Design review of a minibinder against a Streptomyces PRC-barrel protein

An arginine on one of the target's strands stood out at this site, with more arginines around it and a histidine-bearing loop just beyond. The target was a PRC-barrel domain-containing protein from Streptomyces, possibly one domain of it, and the binder had 89 residues. All structures and binding outcomes here were computed, not measured.

Target sequence: MLFSTAQGRTVIALSTAERLGTIAACTLAPSPAHISSLHLRTRGRHGHIMLWKNVQSFGEDAVTIRSAEGLKPEKELESTEEAHKSHDPLGKRVLTESGESMGIVEDIDFDEKDGSLRALLTTEGKVPGDRLMGVGSYAVVVQRPE

Starting binder: NPEEEEVEYNVVLEKDERMTYEEAEELLDALLDEMEKRYGDKAERDPVRMDENGRPVFRLAFPKSIKVPDRFVVKLGGKEYVFRIRRVQ

Structure prediction before any mutation:
């Protein structure tokens, strides 16, 4: 699934059938390469995050979480590696381990069943997700594809 | 739900101002305060984003029934910030 098609998808708490917000952004973690968190569009002053491990189902019509308790204020999780905003891949420069540029991340392809990263879609081509070495404030770092 | 159709807007500073992520969050808080005073608690906000030049990029969503202006002014810390607001197609 392309993340661009998931943006704007409704997030629902199963326990109450309440709309919690919509998908706005994600973060990646390496080893294994996967979506670590989802950052939501919500009402109010605080940004809100759900960790991928709390996703009940990533469906075509809605993303579900068991209860609203799994949705945390951004400031509660901001210092964690799983949810840090510097791990958002979209629009970020791509560098190889030798510092060679591989363009800018335009989209990601992920497995909606487990959150594994299939690929980075960059301005200079597709990079297999298992090449992900890290995501930081400056760049996405990848192992050079063959 | 047809009764809850929302319209998305990009909200950017008119002047090219660079700031930290923390400063951008404070500015978004001030913006949302002013919008709440004028329109009620109707806005949804995306996570704050910083572009590659360190400028904040805000995205807001409002119910279709609210007419959002194309220009909005916020005062924070004795400084005036002018936003341009453009509907996302």
């Amino acid at each position: 699934m392309l993340f661009s098609t998931a943006q704007g998808r409704t997030v629902i708490a199963l326990s109450t059938a309440e709309r919690l917000g919509t998908i706005a952004a994600c973060t990646l973690a390496p080893s294994p390469a996967h979506i670590s968190s989802l950052h939501l569009r919500t009402r109010g002053r605080h940004g809100h995050i759900m960790l991928w491990k709390n996703v009940q189902s990533f469906g075509e019509d809605a993303v579900t979480i068991r209860s609203a308790e799994g949705l945390k204020p951004e400031k509660e999780l901001e210092s964690t590696e799983e949810a840090h905003k510097s791990h958002d891949p979209l629009g970020k420069r791509v560098l190889t381990e030798s510092g060679e540029s591989m363009g800018i991340v335009e989209d990601i392809d992920f497995d909606e069943k487990d959150g594994s990263l299939r690929a980075l879609l960059t301005t200079e081509g597709k990079v297999p997700g298992d090449r992900l070495m890290g995501v930081g404030s400056y760049a996405v770092v990848v192992q050079r594809p063959e | 739900n047809p009764e809850e159709e929302e319209v998305e807007y990009n909200v950017v500073l008119e002047k090219d101002e660079r700031m930290t992520y923390e400063e951008a969050e404070e500015l978004l808080d001030a913006l949302l305060d002013e919008m709440e005073k004028r329109y009620g608690d109707k806005a949804e906000r995306d996570p704050v984003r910083m572009d590659e030049n360190g400028r904040p990029v805000f995205r807001l969503a409002f119910p279709k029934s609210i007419k959002v202006p194309d220009r909005f002014v916020v005062k924070l810390g004795g400084k005036e910030y002018v936003f341009r607001i453009r509907r996302v197609q």

That arginine was target R41, which lay beside binder E8, E44, D46 and R59. Each candidate was made from the reference, the best design up to that point, and compared with it.

Candidate 1. R45Y and V48W changed binder R45, which hydrogen-bonded to the backbone of target T42 and R45 and rested against H46 and G47, and binder V48, which grazed target K85. The pair was predicted to destabilize the complex severely, and no reliable binding pose emerged. The aromatic rings may have crowded the backbone contact, though neither mutation was tested alone.

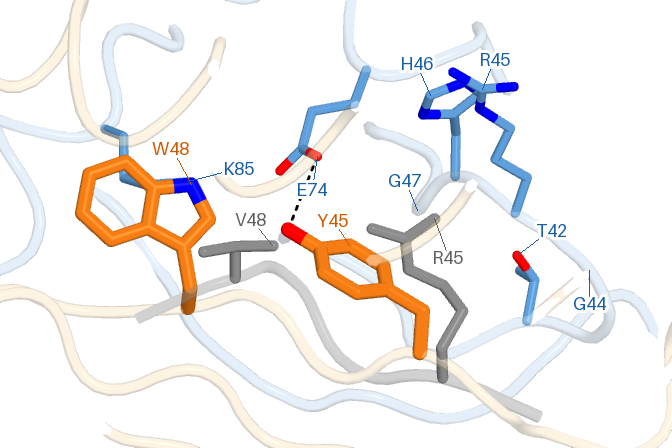
R45Y and V48W near target T42, R45, H46 and K85, with old side chains gray, new ones orange and target residues blue. Here and below, any dashes link polar atoms that lie close in one sampled model; the text goes by what most predictions agree on, which may be fewer bonds.

Candidate 2. E8N, E36I and A43R altered binder E8, salt-bridged to target R41, along with E36 and A43, which lightly touched target R45 and R43/G44, respectively. Predicted affinity decreased sharply, leaving the binder's placement uncertain. Removing two acids and adding an arginine probably suited this positively charged surface poorly.

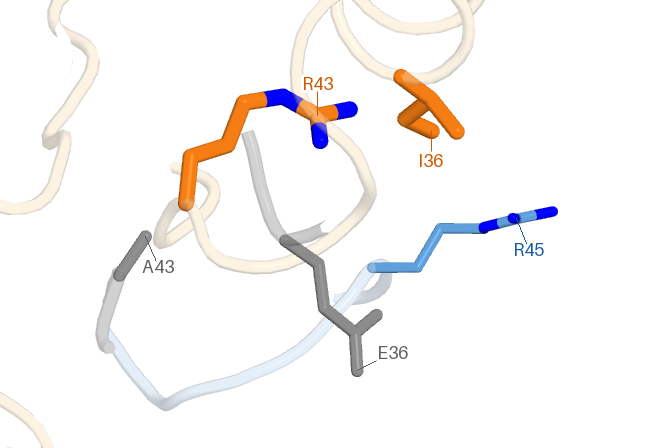
A43R and E36I with target R45.

Candidate 3. D29E, K42E and R45M were combined. Binder D29 had lain against target R45, K42 had brushed target R43, and binder R45 had held the backbone at target T42. This candidate was expected to be a much weaker binder and could not be positioned reliably. Like candidate 1, it lacked binder R45, making that loss a suspect without isolating it.

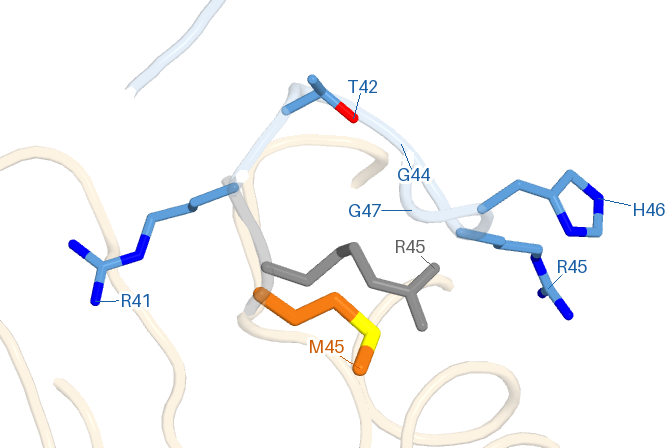
R45M beside target T42, R45, H46 and G47.

Candidate 4. R59Y replaced a binder arginine that sat close to the like charge of target R41. The mutation was predicted to be tolerated, with no clear gain, and the reference stayed. The tyrosine only skimmed R41, suggesting that the original repulsion had cost little.

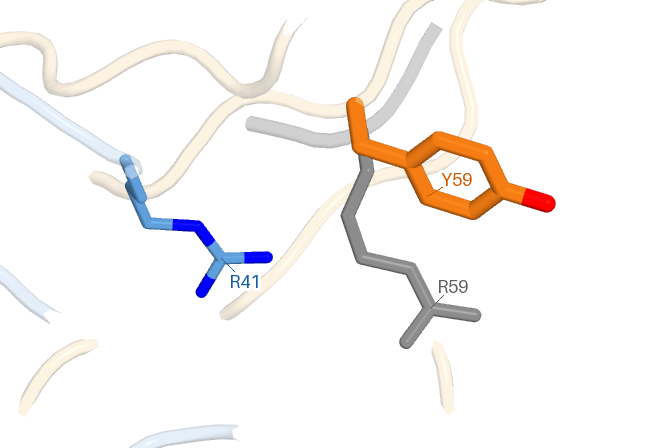
R59Y beside target R41.

Candidate 5. R45W, P47E and R49M changed the binder's backbone-bonding R45, the P47 that nestled against target A24 and H39, and the R49 that paired with target D88. Together they were predicted to impair binding greatly, and the modelled pose was unreliable. Any could have contributed, including the charge placed against the small, nonpolar A24.

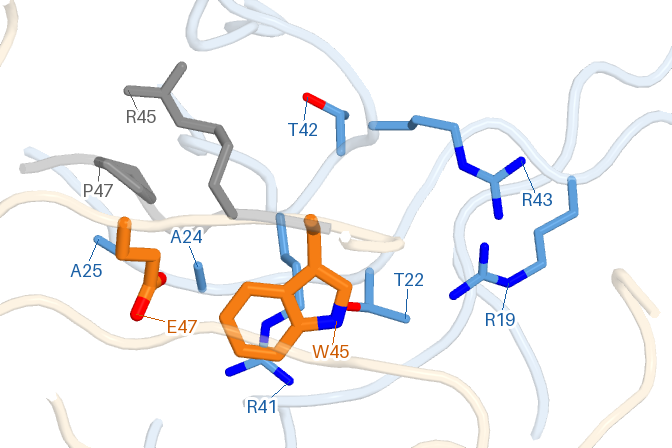
R45W and P47E, overlaid on the earlier design's pose, near target A24, R41, T42 and R43.

Candidate 6. P2N, K42E and D46F involved binder P2, which had no steady target contact, K42, at the fringe of target R43, and D46, salt-bridged to target R41. The set was predicted to be damaging, and no dependable pose was found. Phenylalanine could not keep the salt bridge, but its share of the loss was unclear.

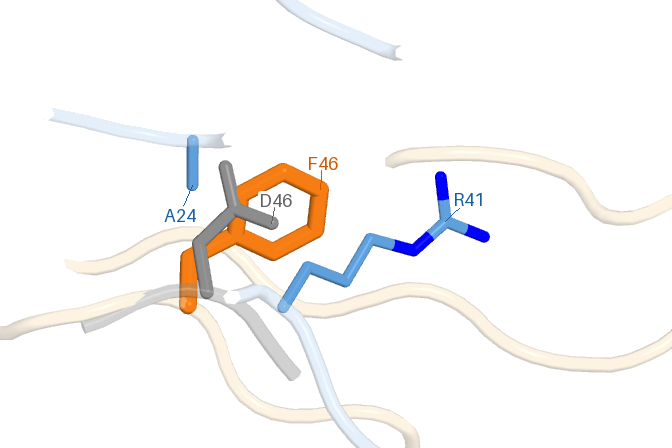
D46F with target A24 and R41.

Candidate 7. E44K reversed the charge of a binder strand residue that formed a salt bridge with target R19 and lay along R41, T42 and R43. Predicted affinity decreased. The lysine kept that packing but brought its positive charge near R19, and binder P47 lost touch with target A24. Trading attraction for repulsion was the likely cause.

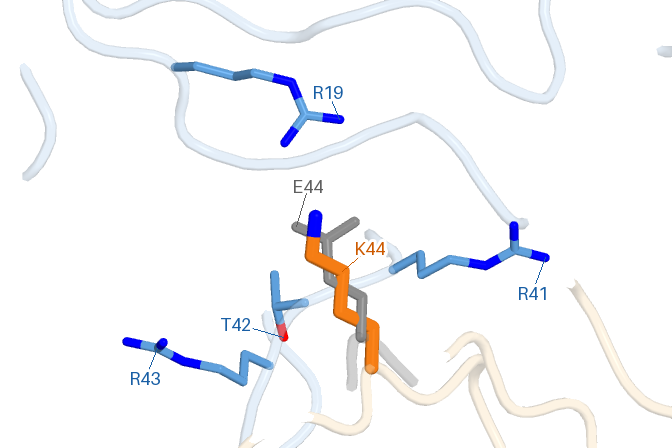
E44K among target R19, R41, T42 and R43.

Candidate 8. E8Q, Y21H and A43L changed binder E8, a partner of target R41, Y21, which hydrogen-bonded to and leaned on target K85, and A43, on the edge of target R43 and G44. A large destabilization of the complex was predicted, with no trustworthy pose. Losing the acid or shortening the aromatic side chain could each have mattered.

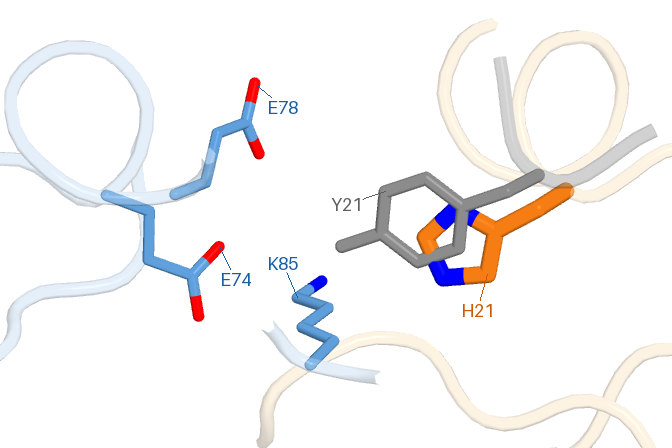
Y21H near target E74, E78 and K85.

Candidate 9. L32Q, E44R and R49Y replaced binder L32, which just reached target G44, and E44 and R49, salt-bridged to target R19 and D88, respectively. The result was expected to be a far weaker binder, and its position was unresolved. Arginine at 44 plausibly repeated the repulsion of candidate 7, with the loss of the D88 pairing perhaps adding to it.

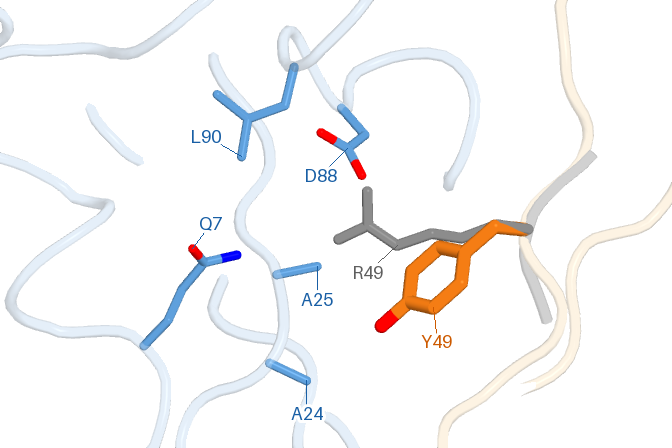
R49Y, overlaid on the earlier design's pose, near target A24, A25, D88 and L90.

Candidate 10. L32F enlarged a binder helix residue that had only marginal contact with target G44. This was predicted to impair binding, and the pose became uncertain. So slight a contact did not explain the result, although the ring may have fitted poorly between the helix and the target loop.

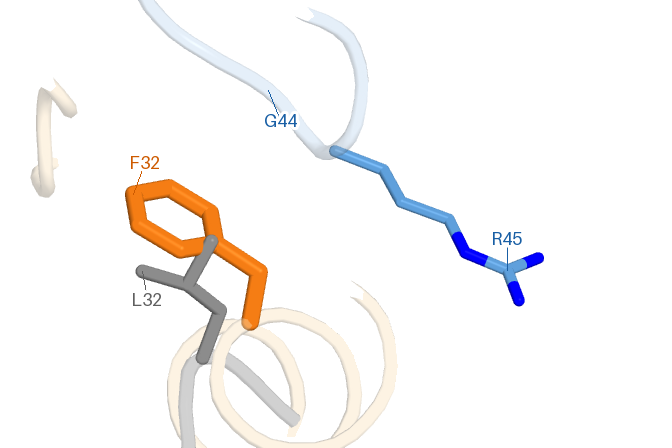
L32F beside target G44 and R45.

Candidate 11. E8R swapped the binder glutamate that lay against target R41 and formed a salt bridge with it. On its own, the mutation was predicted to be highly damaging, and no credible pose remained. Losing the acid and facing R41 with another arginine probably both hurt, in keeping with candidates 2 and 8, which also removed this charge.

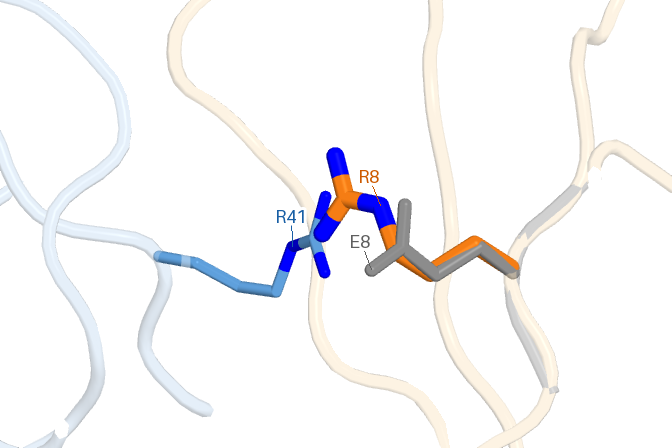
E8R, overlaid on the earlier design's pose, with target R41.

Candidate 12. D33E and K42E changed binder D33, salt-bridged to target R45, and K42, which brushed target R43. The pair was predicted to stabilize the complex and became the reference. E33 kept the salt bridge and packing, while E42 still touched R43 only lightly. Longer reach at 33 or a more favorable charge at 42 may have helped. K42E had also appeared in candidates 3 and 6, so its effect alone remained unknown.

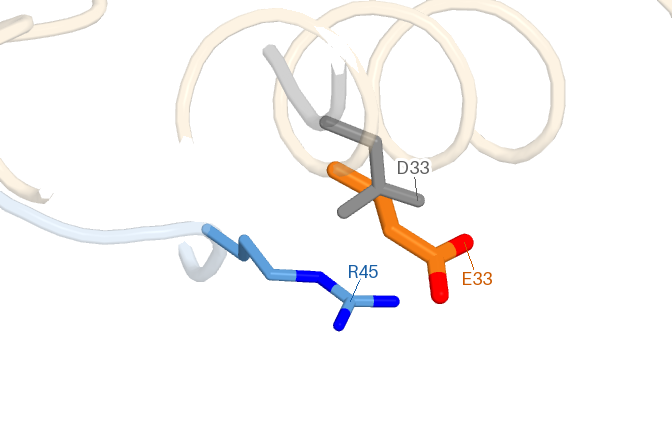
D33E with target R45.

Candidate 13. D46W replaced the binder aspartate that lay against target R41 and paired with its charge. Predicted affinity was essentially unchanged, so the mutation was not kept. The tryptophan rested on R41, which gained salt bridges to binder E6 and E44. Binder P47 reached target L40, while binder E8 and D41 lost their packing against target R41 and R43, respectively. These gains and losses apparently balanced.

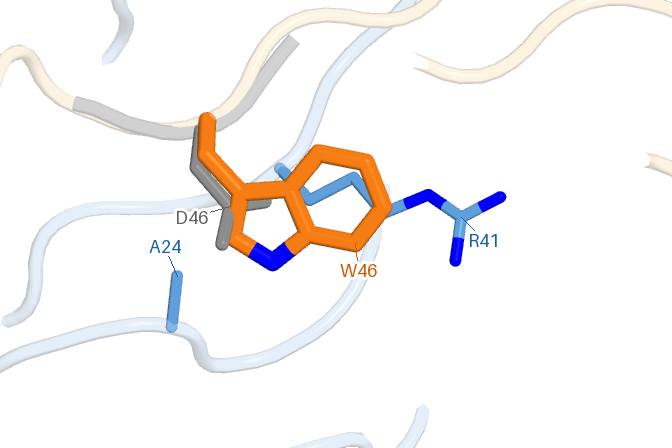
D46W with target A24 and R41.

Candidate 14. D29E lengthened a binder helix aspartate that, in the current reference, formed a salt bridge with target R45. It was predicted to improve binding and was carried forward. E29 hydrogen-bonded to target H46 and paired with K75, while binder E36 picked up target R45 and binder Y21 contacted target S86. The extra methylene probably let the acid reach new partners. The gain also suggested that D29E had not caused the loss in candidate 3.

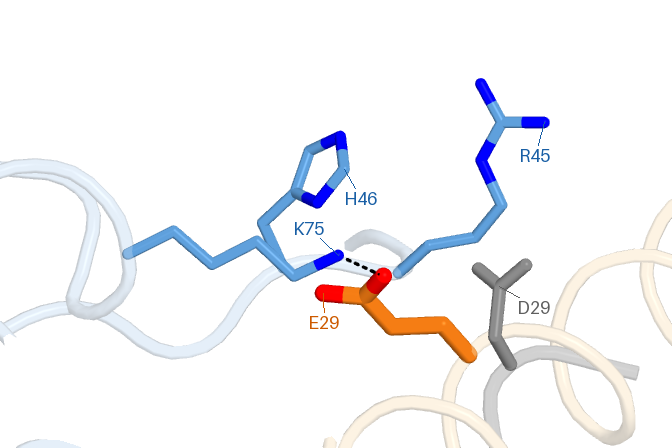
D29E among target R45, H46 and K75.

Candidate 15. D46W, V48P and P69A changed binder D46, paired with target R41, V48, which grazed target K85, and P69, which had no steady target contact. The combination was predicted to be advantageous and became the reference. W46 lay against target A24 and R41, while P48 and A69 made no lasting contact. Binder E6 paired with R41, and binder Y21 shifted from target K85 to a hydrogen bond and packing with E74. Binder E25 lost a salt bridge to K85, and binder D41 its packing against target R43. Since D46W alone had been neutral on an earlier reference, the gain may have depended on its companions or on E29. Proline at 48 could have stiffened the adjoining loop.

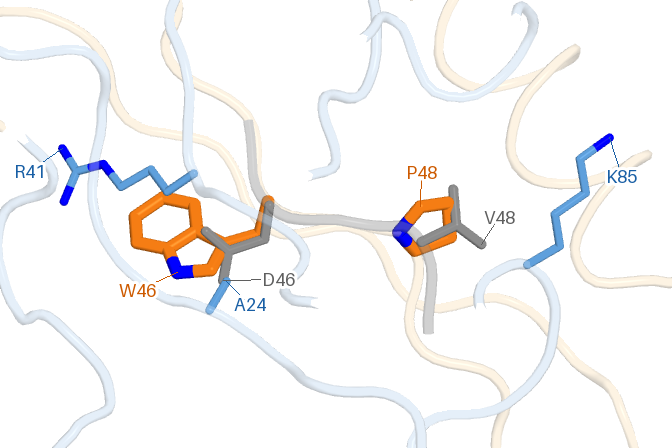
D46W and V48P near target A24, R41 and K85.

Candidate 16. E29R and E44L removed binder E29, which engaged target H46 and K75, and E44, now salt-bridged to both target R19 and R41. The candidate was expected to be a weaker binder. R29 merely rested against H46, and L44 kept its packing along target R41, T42 and R43 without the salt bridges. Binder E26 also lost its pairing with K75. Packing apparently could not replace charge complementarity, though the two mutations could not be separated.

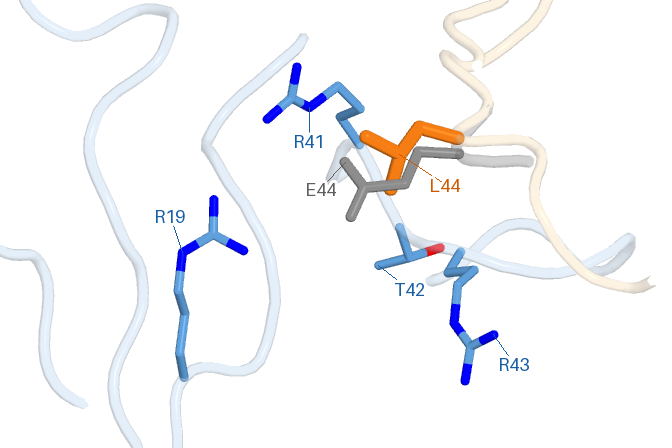
E44L among target R19, R41, T42 and R43.

Candidate 17. A43I enlarged a binder loop residue whose backbone now hydrogen-bonded to that of target G44. It was predicted to be tolerated, without benefit, and the reference stood. The backbone bond survived, presumably because it did not rely on the side chain. Binder Y21 and P47 gained contact with target K85, and binder E22 with target H84, while the salt bridge from binder E26 to target K75 disappeared.

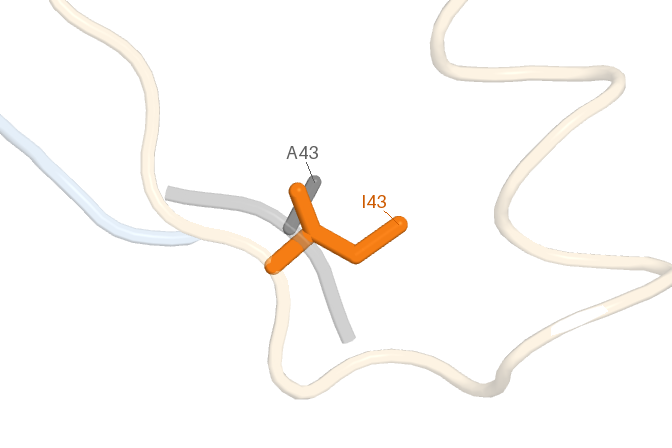
A43I, with no target residue close enough to be drawn.

Candidate 18. E6L, Y21F and D41N changed binder E6, salt-bridged to target R41, Y21, hydrogen-bonded to target H39 and E74, and D41, which made a backbone hydrogen bond with target R43. Predicted affinity decreased steeply, and the binder could not be placed with confidence. Losing two acids and the tyrosine hydroxyl probably stripped away useful polar contacts, but no single mutation could be blamed.

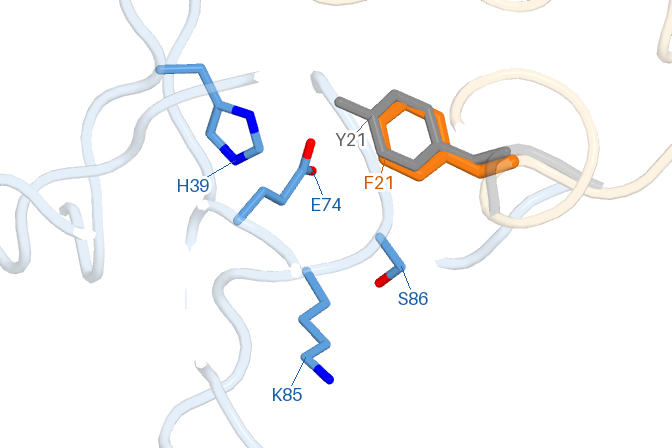
Y21F, overlaid on the earlier design's pose, near target H39, E74, K85 and S86.

The best design was candidate 15, carrying D29E, D33E, K42E, D46W, V48P and P69A. It was expected to be a much stronger binder than the start, and its interface was predicted with confidence.

Final binder: NPEEEEVEYNVVLEKDERMTYEEAEELLEALLEEMEKRYGDEAERWPPRMDENGRPVFRLAFPKSIKVADRFVVKLGGKEYVFRIRRVQ

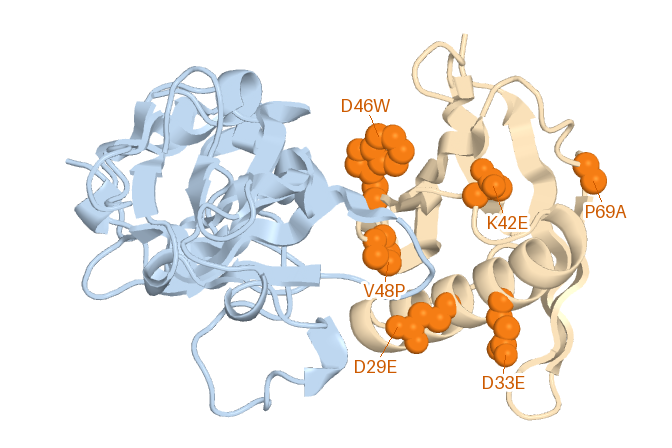
The final complex, with the target pale blue, the binder pale orange and side chains that differ from the start as orange spheres.

The predictions favored a binder that met this target's positive charges with acids. In the final model, binder E44 paired with target R19 and R41, E6 with R41, and E42 with R43. Along the binder helix, E33 and E36 engaged target R45, while E26 and E29 engaged K75. Glutamate was favored over aspartate at 29, where it also reached target H46.

Binder A43 and R45 made backbone hydrogen bonds to target G44 and T42. Position 43 accepted isoleucine, whereas every replacement of binder R45 fared badly, though always alongside other mutations. Binder W46 and P47 covered target A24, with tryptophan helping only in combination, and binder Y21 offered a hydrogen-bonding ring to target H39 and E74.

The predictions argued most directly against a positive charge at binder position 8 or 44 and against phenylalanine at 32. Less directly, they discouraged trading interface acids for neutral side chains, unless neighboring acids could take over the target's arginines, as they appeared to do around W46.